# Reading a binding site on the copper chaperone PCu(A)C

Begin with a proline. It sits on a loop of the target, the copper chaperone PCu(A)C from *Saccharibacter*, between a helix and a strand, and it gives a binder a rigid, nonpolar surface to press against. What should press on it, and what should surround it? The binder here is a 64-residue miniprotein. Every structure and every change in binding below is a model's prediction; none was observed in an experiment.

Target sequence (possibly one domain of the protein): MSLVALAVSTLGVGYQAAAEPQNHEASSSNDTEITEVTVHGGVLHPSRHFPDRAAGYFTIHNAGAADLLLKGITSPLCTSVTSNHSNQEMIETTGDSDDIFQHLAIPHKSTMVFPAAGYHLSCRGLHRSLQNGESIPFTFHFLDVGHVSTNFTVQSTTGK

Starting binder: SVADRVREALRDRPDIEILGPPVAIAFDGEGRPRAYLFRARNARGKRNLNVLFEDDEITNIQLF

A model of the two together, with the target as the first chain:
């Protein structure tokens, strides 16, 4: 089973010509979509104070048998995605090592809901304006096991 | 208190100082807390302390 995926392309080869197997062994075994973890309820609120920021809220559920370690969150629309806290939303956080999403352990058979006592997601360096109702992809990366992707829905109270 | 239990679990690590109250951040299907986040400090500065519980016992402590 596992050896099957590799046999093909290791030889390389331009040899073949052939058709392009677009490297199906790019099956990149180390960054696989995890099915035991779901992220849902994603909502993204553009900041009224910082035009290049948005706050995010979501629920993550680990239905698996093992604890997992979240090591980061990314989105193509954000220069970076970090945690933030409501007490700091009005103050530019210089973000030293306060990003809890870089090393957050998520227990097996548990649910984690954000906001959690003010902690929430912050998309920083938005690459463009967001429209109410848009669907923005976010990817949650876990140590050693892979990732989960989900879409956050933009909710803008100002209509812009 | 959860904080007292975590301090006892860390008694062999006096280099770690807990700076504030816990935040419950994960829950099981019955709504019982399964993980807490603390603000902490060690020799390298401010840190986060993530403490996991199962059946009222600490099962994991992550300092980062």
């Amino acid at each position: 089973m596992s050896l099957v995926a590799l046999a093909v392309s290791t030889l390389g080869v331009g040899y073949q010509a052939a058709a392009e197997p677009q490297n199906h062994e790019a099956s990149s075994s180390n960054d696989t979509e995890i099915t035991e973890v779901t992220v849902h309820g994603g909502v993204l609120h553009p900041s009224r104070h910082f035009p290049d920021r948005a706050a995010g809220y979501f629920t993550i559920h680990n239905a698996g048998a093992a604890d997992l370690l979240l090591k980061g969150i990314t989105s193509p629309l954000c220069t970076s995605v970090t945690s933030n806290h409501s007490n700091q939303e009005m103050i530019e956080t210089t973000g030293d090592s306060d990003d809890i999403f870089q090393h957050l352990a998520i227990p097996h058979k548990s649910t984690m809901v954000f906001p959690a006592a003010g902690y929430h997601l912050s998309c920083r360096g938005l690459h463009r304006s967001l429209q109410n109702g848009e669907s923005i992809p976010f990817t949650f990366h876990f140590l050693d096991v892979g990732h989960v992707s989900t879409n956050f829905t933009v909710q803008s109270t100002t209509g812009k | 208190s959860v904080a007292d239990r975590v301090r006892e679990a860390l008694r062999d690590r006096p280099d770690i100082e807990i700076l504030g109250p816990p935040v419950a951040i994960a829950f099981d299907g019955e709504g019982r807390p399964r993980a807490y986040l603390f603000r902490a400090r060690n020799a390298r500065g401010k840190r986060n302390l993530n403490v996991l519980f199962e059946d009222d016992e600490i099962t994991n402590i992550q300092l980062f």

The proline is P107. Near it lie the target's loop residues L104, A105 and H108, its strand residues S110, T111, M112 and Y119, and its helix residues S97, I100 and H103. In the starting model the binder meets this surface with all four of its strands. Take the mutations one at a time, each made on the running best, and guess before you read on.

## 1. A26Y

Binder residue A26, on strand 1, rests against target P107 and M112. What would you expect if A26Y were applied to the binder and then tested against the target?

Expect much weaker binding, by prediction; the starting design remains the running best. The model finds no reliable placement for Y26, so its contacts can't be read. A likely reason is size: a large ring replaces a single methyl group.

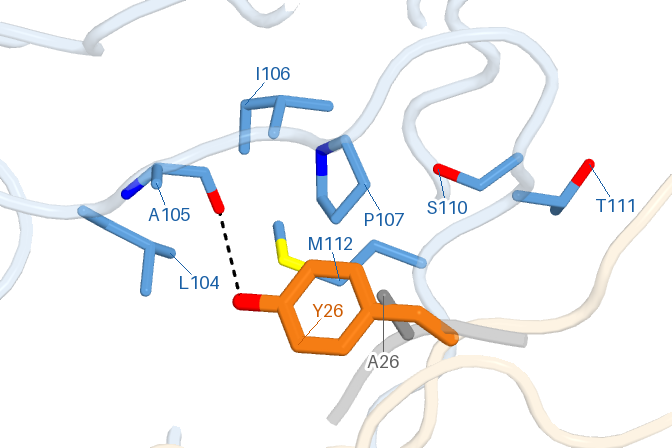
A26Y beside target residues P107 and M112, with the old side chain in gray, the new one in orange and the target in blue. Here and below, any dashes link polar atoms that lie close in one sampled model; the discussion ignores those that don't recur across predictions.

## 2. I25M

Next door on strand 1, I25 touches target M112 and A116. Will I25M let the binder engage the target more strongly?

No, about as strongly, the model predicts, and the running best stands. M25 keeps M112, gives up A116, and reaches F114 and Y119, while its backbone hydrogen-bonds with that of V113. Elsewhere, N48 loses its bond to the S97 backbone. The near tie probably reflects the swap of one nonpolar side chain for another of similar size.

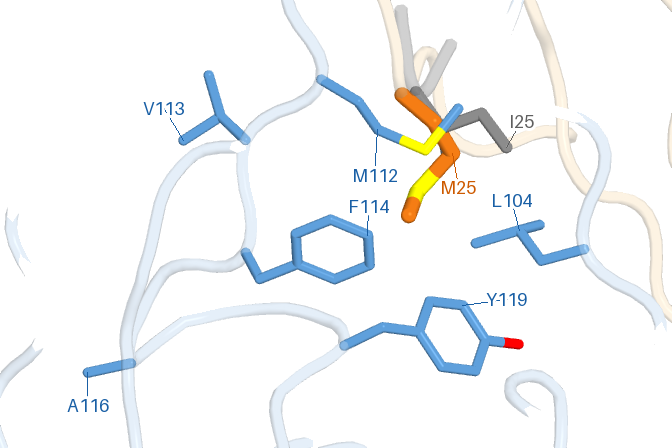
I25M with target residues M112, F114, A116 and Y119.

## 3. A26L

Back to A26, against target P107 and M112, this time with a side chain that is nonpolar but not aromatic. Should A26L be avoided?

Yes, predicted binding drops sharply, and the running best is unchanged. Again the model offers no trustworthy position for the new residue. Leucine and tyrosine share little except being much larger than alanine, so bulk is the likelier problem here.

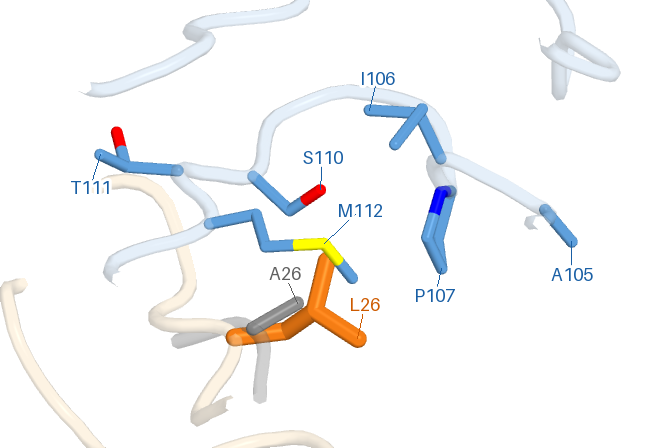
A26L with target residues P107, M112 and their neighbors.

## 4. L52G

L52, on strand 3, covers target A105 and P107. Glycine removes the whole side chain. Classify the effect of L52G on interface affinity: enhancing, neutral, or detrimental?

Neutral, as predicted, so the running best stays. G52 has no lasting contact with the target, and the binder settles differently: V23 now meets G118 and Y119, and A24 meets M112, while I25 loses M112 and A116. Perhaps the new contacts offset the lost ones.

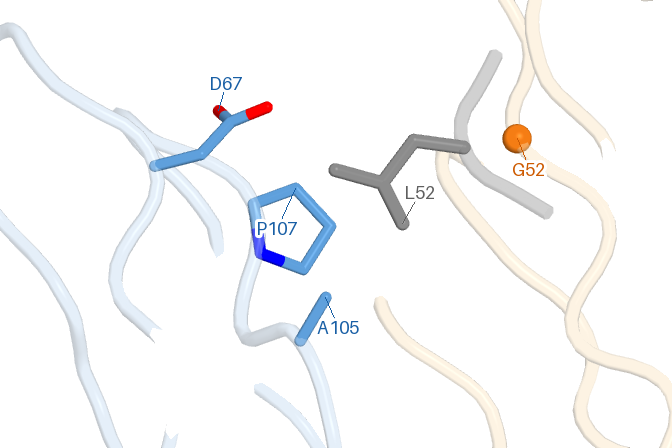
L52G with target residues D67, A105 and P107.

## 5. A35K

A35, on strand 2, is another small residue against target P107. What would you expect if it became a lysine, A35K?

Expect far weaker binding, according to the model; the running best is kept. No dependable pose emerges for K35. Plausibly, a long, charged chain is a poor substitute for a small nonpolar one facing a proline.

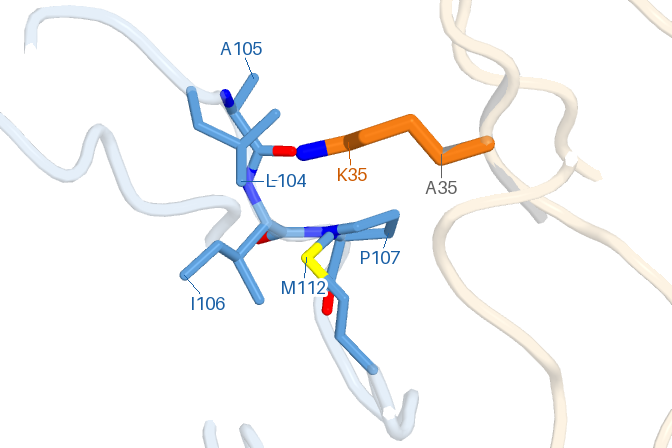
A35K, laid onto the earlier design's pose, with target residues A105, P107 and M112.

## 6. L52V

Return to L52, which touches target A105 and P107. Valine trims the side chain instead of deleting it. Will L52V let the binder engage the target more strongly?

No, less strongly, by prediction, and the running best holds. V52 still meets P107 but no longer A105. That loss might seem explanation enough, yet glycine lost both contacts and came out level. The contacts alone don't explain why valine fares worse.

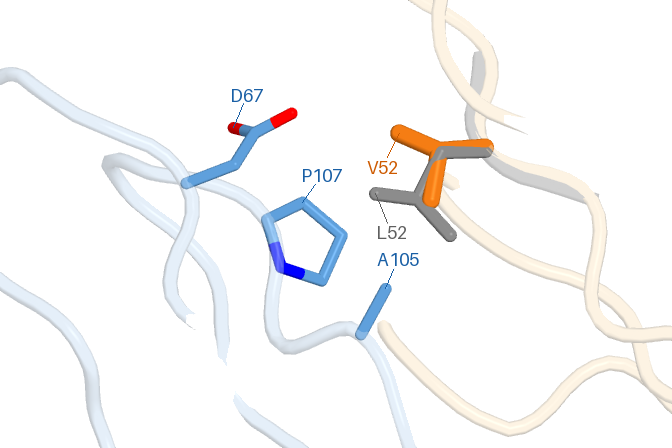
L52V, with the old binder laid onto the new pose, and target residues D67, A105 and P107.

## 7. R34H

R34, on strand 2, lies along target P107 and S110, and its side chain hydrogen-bonds to the backbone of H108. Should R34H be avoided?

Yes, predicted binding falls, and the running best is retained. H34 keeps P107 and the bond to the H108 backbone, and even adds a hydrogen bond to S110. Away from the site of change, N50 and F64 gain L104, but N48 loses the S97 backbone. Histidine is shorter than arginine and less reliably charged, which may be part of the cost.

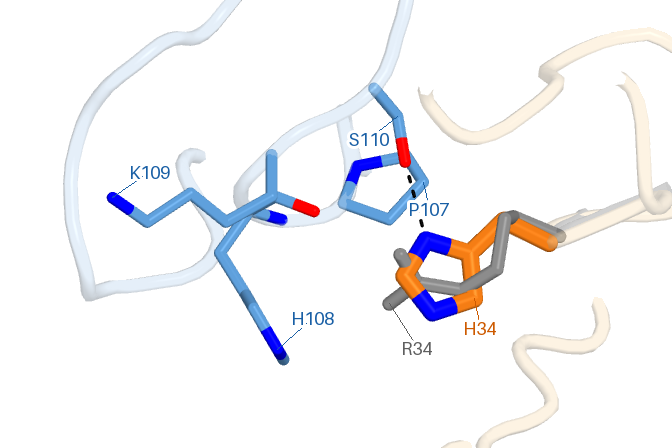
R34H with target residues P107, H108 and S110.

## 8. L37F

L37, on strand 2, nestles against target I100 and Y119. Classify the effect of L37F on interface affinity: enhancing, neutral, or detrimental?

Detrimental, and strongly so in the prediction; the running best survives. F37 keeps I100 and finds L104 and M112, but loses Y119. Strand 1 rearranges too: I25 gives up M112 and A116, while V23 trades A117 for Y119. The bigger ring may push its surroundings out of place.

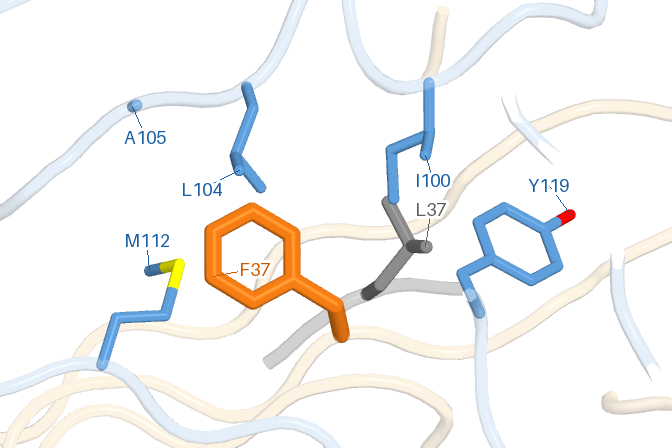
L37F with target residues I100, L104, M112 and Y119.

## 9. L37V

Now go smaller at L37, the residue against target I100 and Y119. What would you expect from L37V?

Expect roughly unchanged binding, the model says, with no change to the running best. V37 holds Y119 and lets go of I100, while I25 trades A116 for L104. Valine is nonpolar like leucine and slightly smaller, which probably explains why this pocket tolerates it.

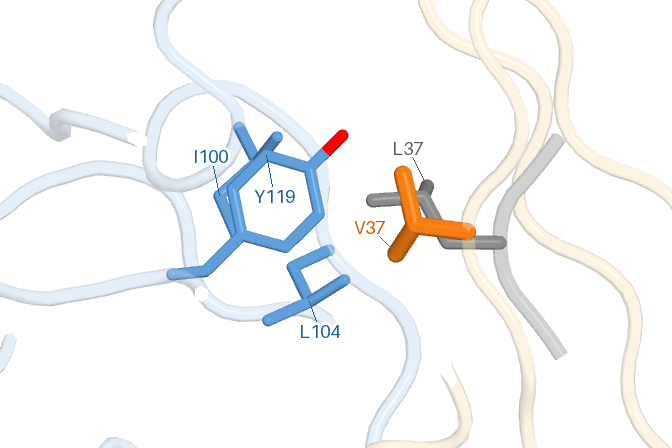
L37V with target residues I100, L104 and Y119.

## 10. F27G

F27, on strand 1, pairs its backbone with that of target T111; its side chain has no listed contact with the target. Will F27G let the binder engage the target more strongly?

No, much less strongly, by prediction, so the running best stays put. The model can't place G27 with any certainty. Glycine could still form a backbone bond, but it makes a chain more flexible, and that may loosen the strand.

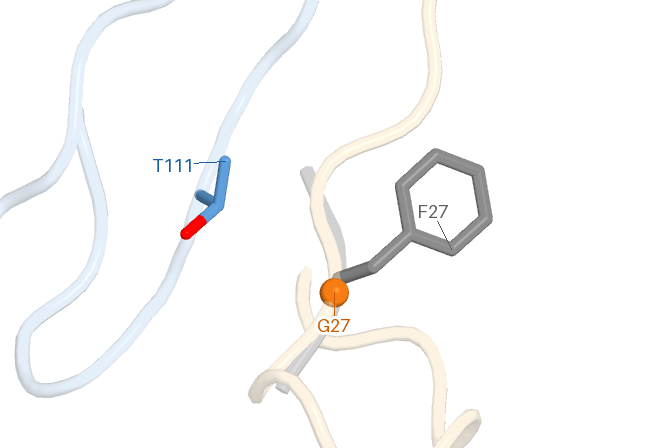
F27G with target residue T111.

## 11. R34W

R34 once more, with its contacts to target P107 and S110 and its bond to the H108 backbone. Should R34W be avoided?

Yes, predicted binding drops steeply, and the running best remains. W34 has no pose worth interpreting. Tryptophan is large but carries no charge, so it can't replace what arginine's charge may contribute here.

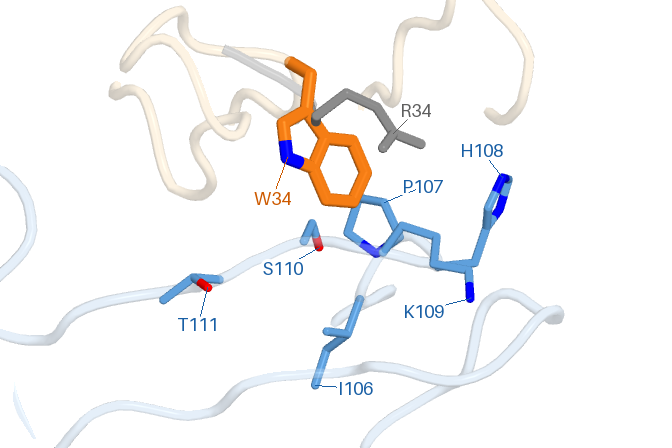
R34W, laid onto the earlier design's pose, with target residues P107, H108 and S110.

## 12. N48H

N48, on strand 3, touches target I100, and its side chain hydrogen-bonds to the S97 backbone. Classify the effect of N48H on interface affinity: enhancing, neutral, or detrimental?

Enhancing, by a large predicted margin. This mutant becomes the running best, and H48 is carried forward. The S97 bond is gone, but H48 keeps I100, lies against Y119 and hydrogen-bonds to it; nearby, N50 gains L104. Histidine probably suits this spot because its ring is both aromatic and polar, as is tyrosine's.

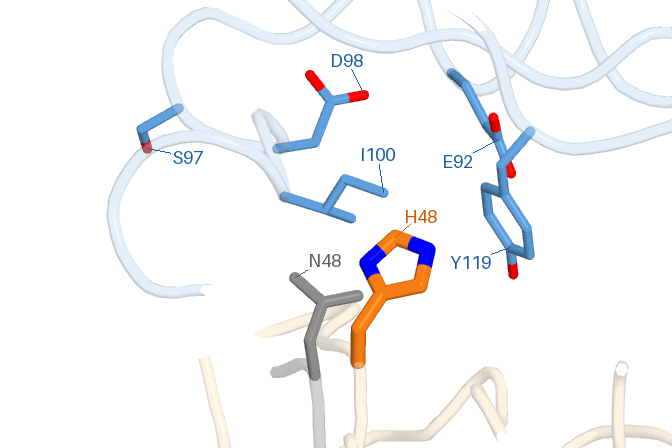
N48H with target residues S97, I100 and Y119.

## 13. D28Y

D28 sits in a binder loop, only grazing target K109. What would you expect if D28Y were added to the running best?

Expect weaker binding, in the model's view; the H48 design stays in front. Y28 makes no more of K109 than D28 did, and A35 loses P107. One possible reason is charge: an acidic residue near a lysine gives way to a neutral one.

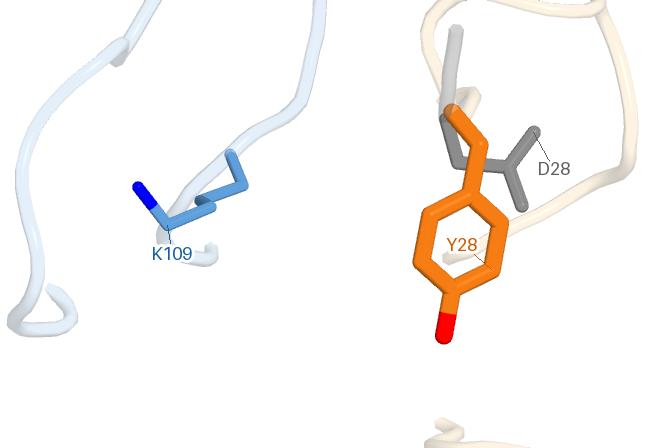
D28Y with target residue K109.

## 14. N50Q

N50, on strand 3, rests on target L104, and its side chain hydrogen-bonds to the A105 backbone. Will N50Q let the binder engage the target more strongly?

Yes, more strongly, the model predicts, and Q50 joins H48 in the new running best. Q50 keeps the bond to the A105 backbone and now lies against A105 itself, leaving L104. A35 loses P107 here as well, so that loss need not spoil a design. Glutamine has the same amide on a slightly longer arm, which may fit this loop better.

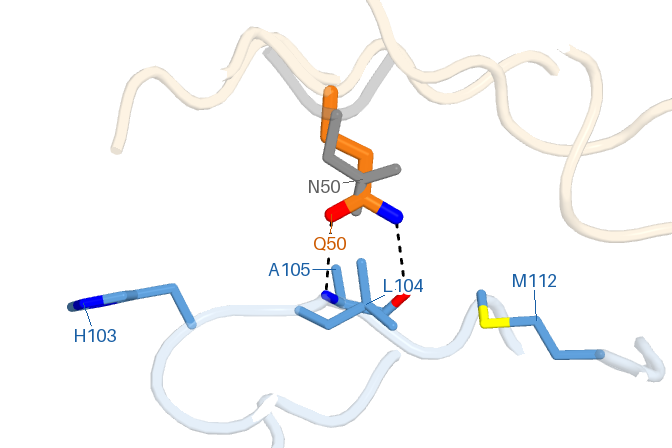
N50Q with target residues L104 and A105.

## 15. Q62Y

Q62, on strand 4, makes only slight contact with target L69, H103 and A105. Should Q62Y be avoided?

Yes, predicted binding falls a long way, and the H48/Q50 design is kept. Y62 presses on A105, but the binder shifts: I25 loses M112 and L37 loses Y119, while V23 picks up G118 and A24 picks up F114. The larger side chain may crowd this edge.

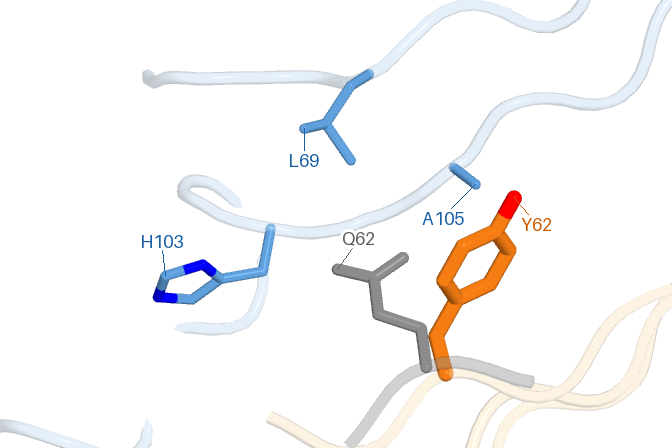
Q62Y with target residues L69, H103 and A105.

## 16. F64Y

F64, near the end of strand 4, lies against target I100 and H103. Tyrosine adds just one hydroxyl. Classify the effect of F64Y on interface affinity: enhancing, neutral, or detrimental?

Detrimental, with a large predicted loss, so the running best is unchanged. Yet Y64 touches the same two residues, so the contacts don't explain the fall. Perhaps the added polar group is poorly tolerated in a nonpolar setting.

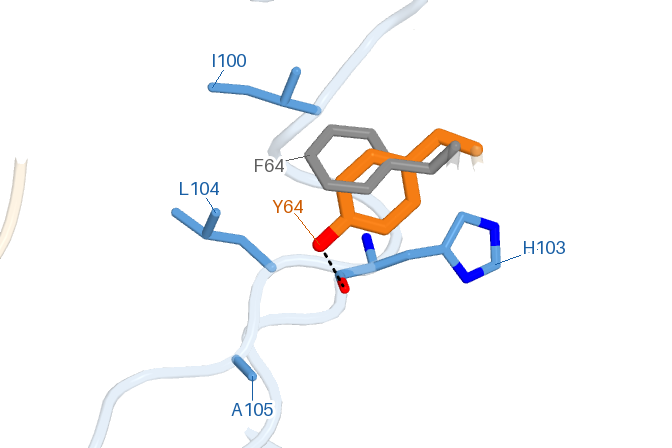
F64Y with target residues I100 and H103.

## 17. I25Y

I25, in the running best, rests on target M112. What would you expect if it became a tyrosine, I25Y?

Expect weaker binding, by prediction, and no change to the running best. On paper Y25 looks richer: it keeps M112, adds L104, hydrogen-bonds to the A105 backbone and pairs its own backbone with V113. L37 gains I100, while R34 loses S110. The contacts don't account for the drop, though tyrosine's extra bulk may carry a cost.

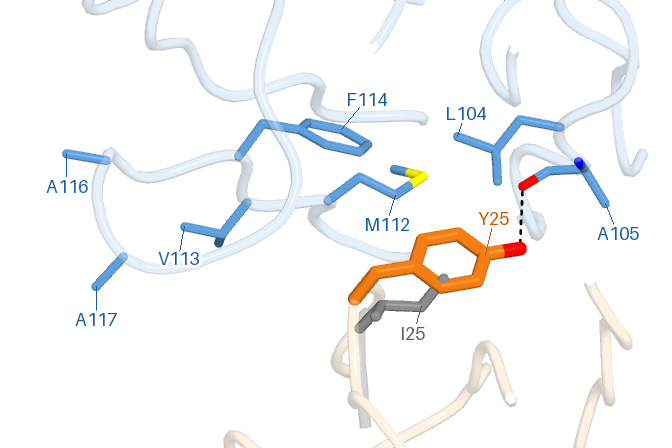
I25Y with target residues L104, A105, M112 and V113.

## The design that stands

The overall best is the starting binder with N48H/N50Q, predicted to bind far more strongly than the start.

Final binder: SVADRVREALRDRPDIEILGPPVAIAFDGEGRPRAYLFRARNARGKRHLQVLFEDDEITNIQLF

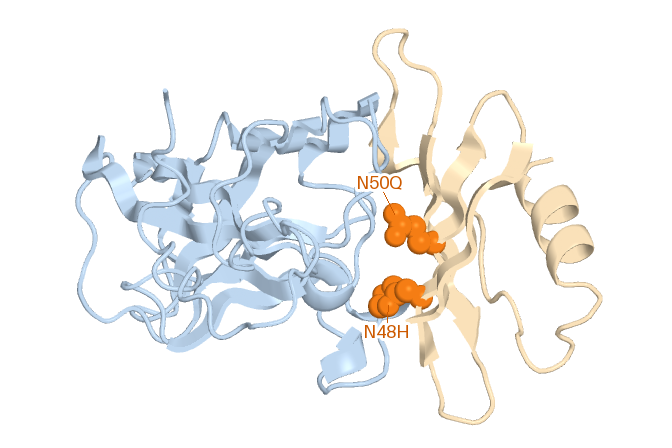
The whole final complex, target in pale blue and binder in pale orange, with the side chains that differ from the start as orange spheres.

## What does this target want from a binder?

Around P107, the predictions favor small, nonpolar side chains. Position 26 does best as alanine, with both larger replacements costly. Alanine also looks right at 35, though only lysine was tried there. Beside them, arginine at 34 is worth keeping: neither histidine nor tryptophan matches it.

Toward I100 and Y119, the predictions favor a medium-sized aliphatic residue at 37, leucine or valine but not phenylalanine, and histidine at 48, the clearest single gain. At 64 they favor phenylalanine over tyrosine. At 25, isoleucine and methionine look interchangeable, while tyrosine is disfavored.

Along the A105 loop, glutamine at 50 is favored, at least with H48 already present. Position 52 is harder to read, since glycine is tolerated and valine is not.

What should be avoided? The predictions warn against bulk at 26 and 62, lysine at 35, glycine at 27 and the loss of the acidic residue at 28. They also suggest a habit of mind: added contacts don't guarantee stronger predicted binding, as Y25 shows. Whether any of these designs truly binds remains for experiment to say.